A Minibinder Against a CopG Family Protein

The binder covered a largely helical surface of a Stenotrophomonas ribbon-helix-helix protein of the CopG family, where nonpolar side chains lay among arginines and glutamines. All structures and outcomes described here are unverified predictions from a structural model, with no measurement behind them.

The target sequence was: MTLTPKPPLTAVLPKVSLSSTLRQALAARARAAGVSESEAVRQWLTAYLARPQLLRSPVAGPRDDRLSPIQASRDLADRVRREAQRQHVSVAELIRRVVAFQVL

The binder, 70 residues long, started as: MSIVEEVARELAKGGYAAYELAIIFRLNYDRMEEAVRRNPGSREVRRLLRRYRRIFRRMRRSFRRAMLVN

In silico complex, binder last:
Amino acid sequence: MTLTPKPPLTAVLPKVSLSSTLRQALAARARAAGVSESEAVRQWLTAYLARPQLLRSPVAGPRDDRLSPIQASRDLADRVRREAQRQHVSVAELIRRVVAFQVL
Amino acid sequence: MSIVEEVARELAKGGYAAYELAIIFRLNYDRMEEAVRRNPGSREVRRLLRRYRRIFRRMRRSFRRAMLVN
């Protein structure tokens, strides 16, 4: 482990509603990686934002479940917000799309 | 094998019913892989896992392709 300090998680990303099936897939992936669901999402967003690709389709399915609140560094939250604006989607939809892309 | 081809075709169109099925296949694949890791089992079990992995990879590729680019 490097000695580089981790930035504090002082921001909270917007609430994200999604299907229970997608939520179960996220939980399974986080468990397999040995991290919390929030940490899995942070890692995926960080990787995605390094080379963002336009994700075209709204995430399908019912919005009958919700992610646990995702704490993030201010820098990550700002980058997510800017990318969502650039793509003309809500932050919640960007997160849904990144999660849907990664869990398959 | 025909249902797999139908799901892959629907994923290429961006269909969310097919997306739900693909996620279920992924979850089942993860469970099978974990079970084999804990107890490797017979050659037949490993062959089944490899076949399932190929199916899942094709579905994932189709879904990801459908999500990218417009």
């Amino acid at each position: 482990m490097t000695l580089t300090p981790k930035p504090p998680l002082t921001a909270v990303l917007p609430k994200v509603s999604l299907s229970s099936t997608l939520r179960q897939a996220l939980a399974a992936r986080a468990r397999a990686a040995g991290v919390s669901e929030s940490e899995a999402v942070r890692q995926w967003l960080t990787a995605y934002l390094a080379r963002p690709q336009l994700l075209r389709s709204p995430v399908a399915g019912p919005r009958d479940d919700r992610l646990s609140p995702i704490q993030a560094s201010r820098d990550l939250a700002d980058r997510v917000r800017r990318e969502a604006q650039r793509q003309h989607v809500s932050v919640a939809e960007l997160i849904r799309r990144v999660v849907a892309f990664q869990v398959l | 094998m025909s249902i797999v081809e139908e799901v892959a075709r629907e994923l290429a169109k961006g269909g969310y019913a097919a997306y739900e099925l693909a996620i279920i296949f992924r979850l089942n694949y993860d469970r099978m892989e974990e079970a084999v890791r804990r107890n490797p089992g017979s050659r037949e079990v490993r062959r089944l896992l490899r076949r399932y992995r190929r199916i899942f990879r094709r579905m994932r590729r189709s879904f990801r392709r459908a999500m990218l680019v417009n």

The binder's second helix lay along the target's T21 to R29, its third ran past the target's F101 and a loop around R56, and both met at the target's terminal L104. Each step applied edits to the parent sequence, the best binder up to that point.

The first step, Y19F with L68Q, left predicted binding about the same, and neither edit was kept. Without its hydroxyl, the ring at binder position 19 left the target's L104 for L22, V59 and V103, while still touching A100. Glutamine at 68 gave up packing against target F101 but hydrogen-bonded to Q53. These exchanges may have balanced out.

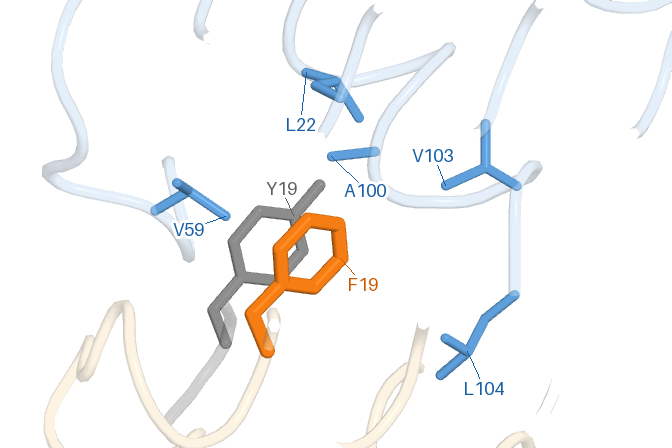
Y19F is shown with target L22, V59, A100, V103 and L104, with the old side chain gray, the new one orange and the target blue. Only one of the repeated predictions is pictured each time, with dashes for its possible hydrogen bonds; the text follows the consensus of the predictions, so the two can differ.

E20W, L68A and N70H were predicted to diminish binding greatly and were dropped. No reliable bound arrangement emerged. The binder's E20 had hydrogen-bonded to target S19 and T21, which tryptophan could hardly reproduce, and alanine probably lacked leucine's reach toward target F101. Binder N70 had only grazed the target.

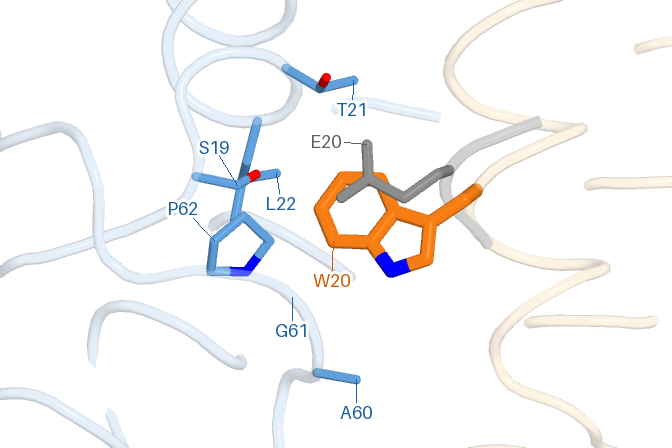
E20W is shown with target S19, T21 and L22.

For L27E with R64G, the predicted effect was strongly negative, and the parent sequence stood. The binder's placement became uncertain. Glutamate put a charge where leucine had brushed target Q24 and A28. Glycine, which also tends to loosen helices, removed a side chain that had packed against target F101 and hydrogen-bonded to its backbone.

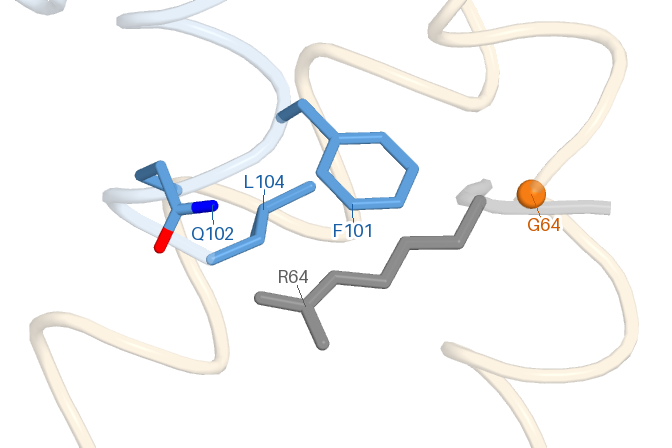
R64G, laid onto the earlier design's pose, is shown with target F101, Q102 and L104.

With R26W, R64W and L68W, the modelled interaction got much weaker, and all were discarded. The original residues had lain against the target, R26 on R29 and L104, the other two on F101. Three bulky rings may have crowded the interface, though no dependable structure was available to show it.

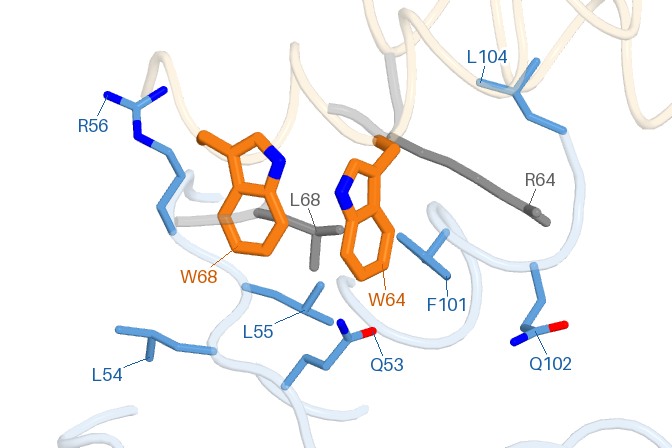
L68W and R64W, laid onto the earlier design's pose, are shown with target Q53, R56 and F101.

F63V and L68F were predicted to diminish binding and were set aside. The binding geometry was again unresolved. Valine probably could not fill the space the binder's F63 had occupied against target A100 and L104, while the rigid ring at 68 may have fitted poorly beside target Q53 and F101.

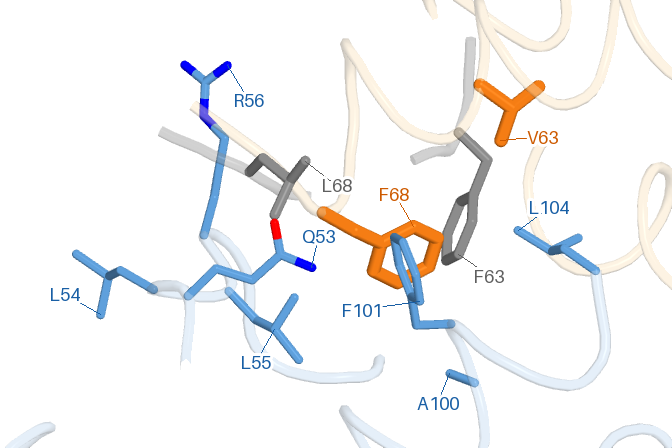
L68F and F63V are shown with target Q53, A100, F101 and L104.

The pair A22V and R26Y had a large negative predicted effect and was not retained. Both binder positions had touched target L104, and valine may have been too bulky for alanine's place. Tyrosine removed a like charge near target R29, yet the binder could not be placed with confidence.

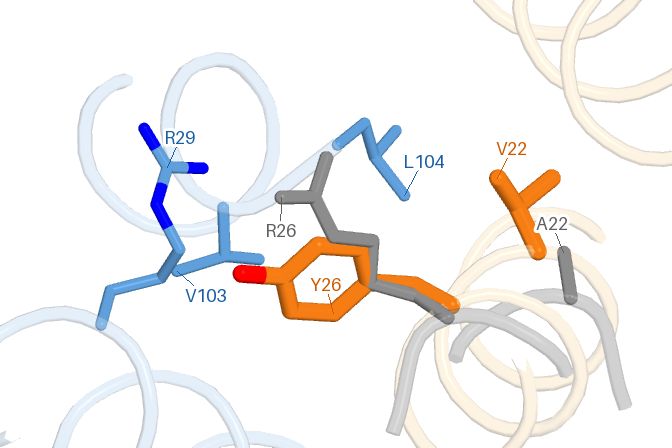
R26Y and A22V are shown with target R29, V103 and L104.

I23L, L27I and R64H were predicted to boost binding, and all entered the parent sequence. Leucine at 23 kept the contacts with target T21, A25 and L104 and added L22. Isoleucine at 27 settled against target Q24 and A25, where leucine had made only glancing contact. Histidine preserved both the packing and the backbone hydrogen bond at target F101. A closer nonpolar fit plausibly helped, though no edit was tested alone.

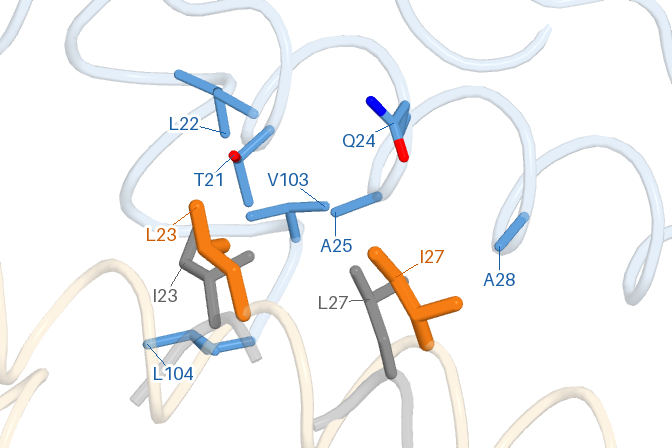
I23L and L27I are shown with target T21, L22, Q24 and A25.

After A22L and M67E, the modelled interaction was far weaker, so the parent sequence stayed. No trustworthy complex was obtained. Leucine added bulk beside target L104, and glutamate put a charge where methionine had nestled among target L55, P58, R97 and F101, a mostly nonpolar setting despite the arginine.

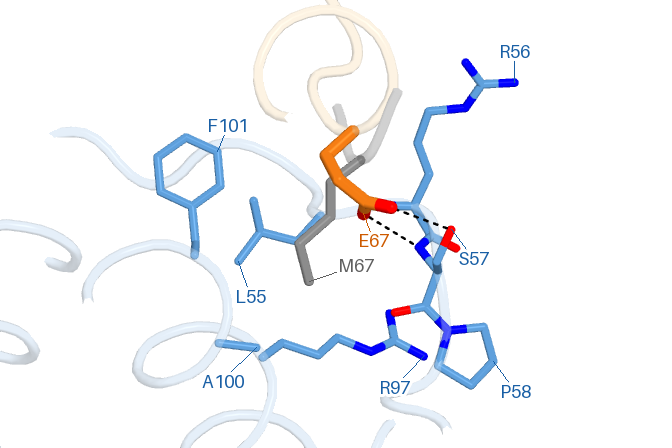
M67E is shown with target L55, P58, R97 and F101.

The predicted effect of E10G with E34V was positive, and both were carried forward. Binder position 10 had no lasting target contact before or after. Glutamate at 34 had scarcely reached target R31, whereas valine packed against R31 and A32, and the binder's D30 gained contacts with target A28, R29 and A32. This end of the second helix apparently seated more closely.

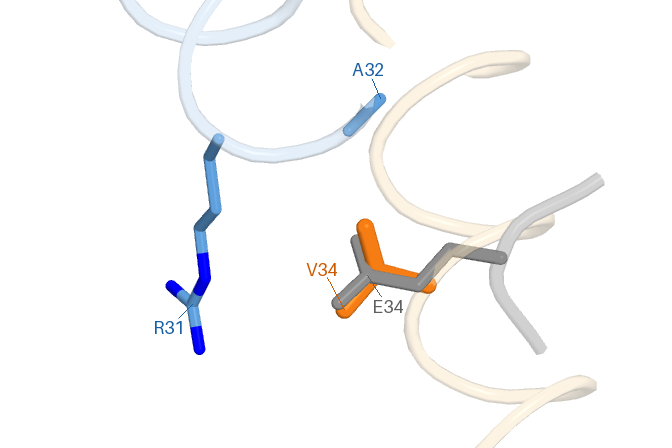
E34V is shown with target R31 and A32.

V34R and R38Y were predicted to diminish binding and were left out. Arginine at 34 hydrogen-bonded to the backbone of target R31, but it lost contact with target A32, as did the binder's D30 and R37. Tyrosine removed a like charge near target R31 without making steady contact. The lost packing seemed to outweigh these gains.

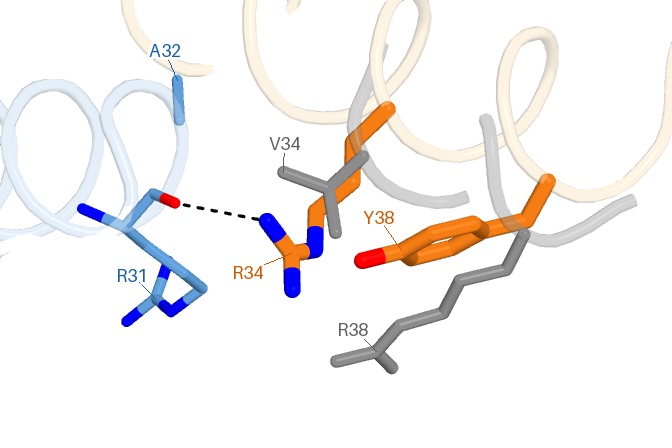
V34R and R38Y are shown with target R31 and A32.

I27F with H64A made the modelled interaction much weaker and was rejected. The bound position became unclear. Phenylalanine may have been too large for isoleucine's seat on target Q24, A25 and A28, and alanine could not supply histidine's hydrogen bond to target F101.

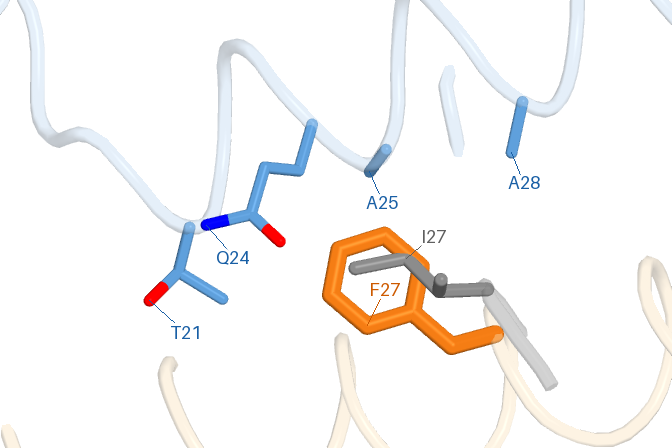
I27F, laid onto the earlier design's pose, is shown with target Q24, A25 and A28.

For G14Y and D30E, the predicted effect was sharply negative, and neither was adopted. Tyrosine found no steady partner where a loop glycine had skimmed target V59. Aspartate at 30 had touched target A28, R29 and A32, but the longer glutamate kept only A28. The binder's V34 and R37 also lost target A32, suggesting a displaced helix.

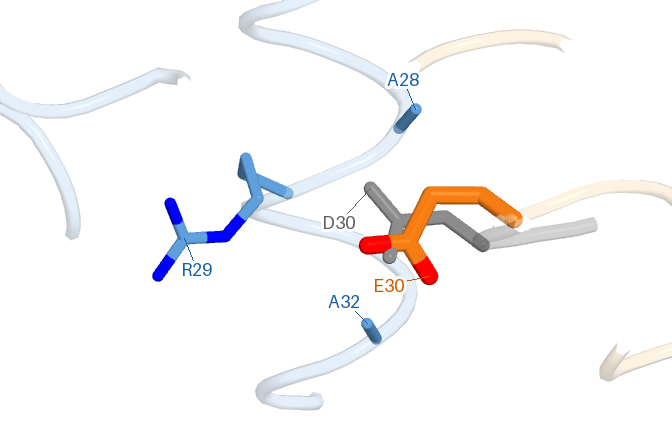
D30E is shown with target A28, R29 and A32.

With F56M and V69S, the modelled interaction got stronger, and both joined the parent sequence. Methionine just reached target L104, where phenylalanine by then had no steady contact. Serine lost valine's packing and backbone hydrogen bond with target L54, while the binder's R60 gained a hydrogen bond to the backbone of target Q102. These mixed changes did not clearly explain the gain.

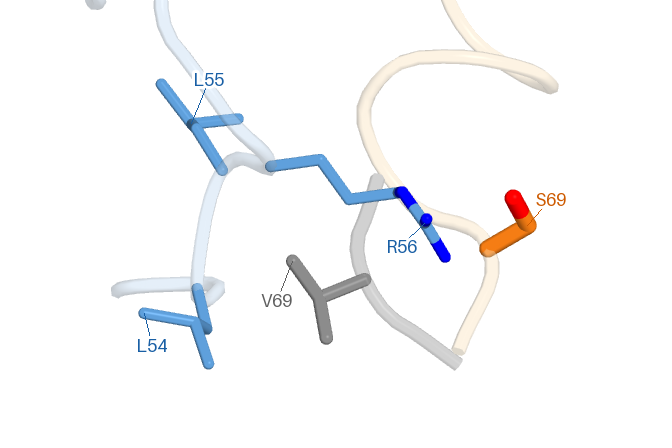
V69S is shown with target L54, L55 and R56.

F25Y and L48R made little difference to predicted binding and were not kept. Neither binder position held a steady contact with the target before or after, which probably explains the tolerance.

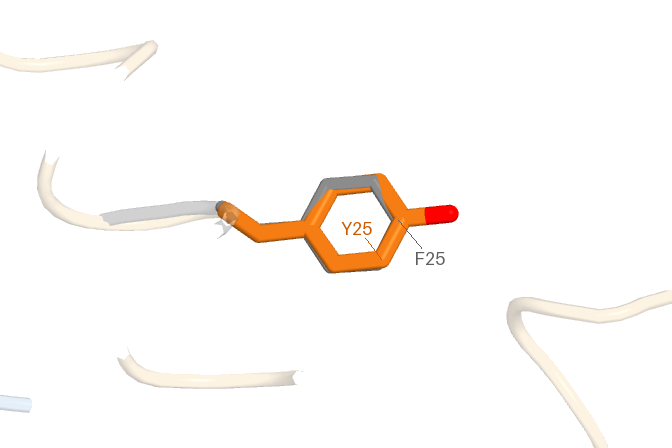
F25Y is shown, with no target residue close enough to be drawn.

A22R with I24L was predicted to diminish binding severely, leaving the parent sequence in place. Leucine at 24 made fuller contact with target T21, but arginine only grazed target L104, against which alanine had packed. The binder's Y16 lost target V59 and P62, and its Y19 lost a hydrogen bond to target A100, perhaps because the long side chain shifted the helix.

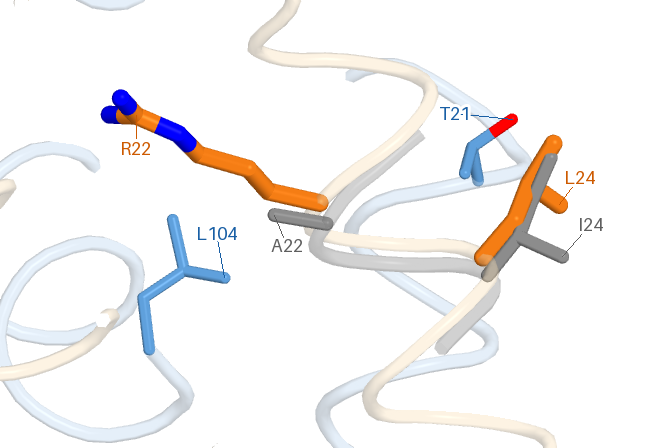
A22R and I24L are shown with target T21 and L104.

R60W and S69W had a strongly negative predicted effect and were discarded. Tryptophan at 60 still touched target L104 and removed a like charge near target R29, but it forfeited arginine's hydrogen bonds to target Q102, a likely cost. Position 69 remained barely in contact with target R56, and the binder's Y19 lost target A100.

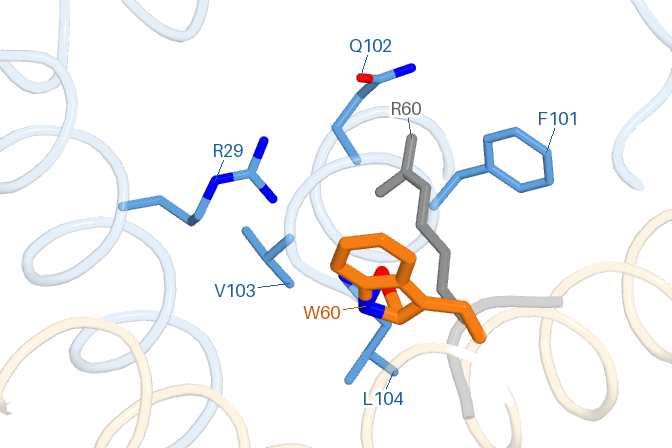
R60W is shown with target R29, Q102 and L104.

The best design carried E10G, I23L, L27I, E34V, F56M, R64H and V69S. It was predicted to bind far better than the start, with a confidently modelled interface.

Its sequence was: MSIVEEVARGLAKGGYAAYELALIFRINYDRMEVAVRRNPGSREVRRLLRRYRRIMRRMRRSFHRAMLSN

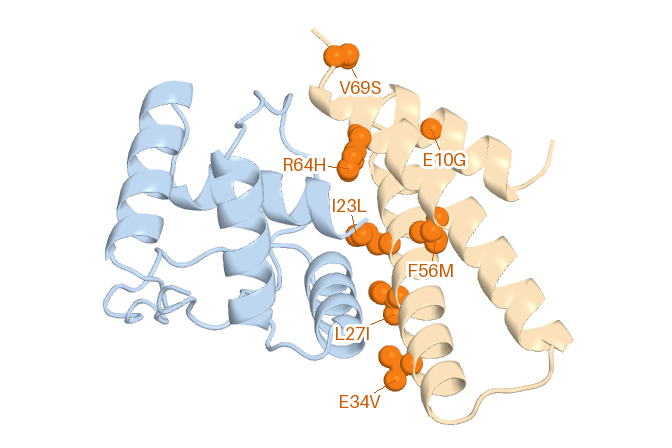
The final complex is shown with the target pale blue, the binder pale orange and the changed side chains as orange spheres.

The predictions favored a nonpolar cluster around target V59, A100 and L104, formed by binder rings at 16, 19 and 63 and a small alanine at 22. Along the target helix from T21 to A32, they favored aliphatic L23, I27 and V34 on the binder, with a short aspartate at 30. Binder M67 and L68 covered target F101, although glutamine was tolerated at 68. Hydrogen bonds completed the interface: binder E20 to target T21, R37 to A32, R60 to Q102, and H64 to F101.

The predictions argued against larger residues at binder position 22, charge at 27 or 67, a ring at 27, and glycine, alanine or tryptophan at 64. Replacing binder R26 or R60 with aromatic residues was also disfavored, despite their nearness to target R29. Because every step combined edits, these preferences remain inferences, firmest where several substitutions at one position agreed.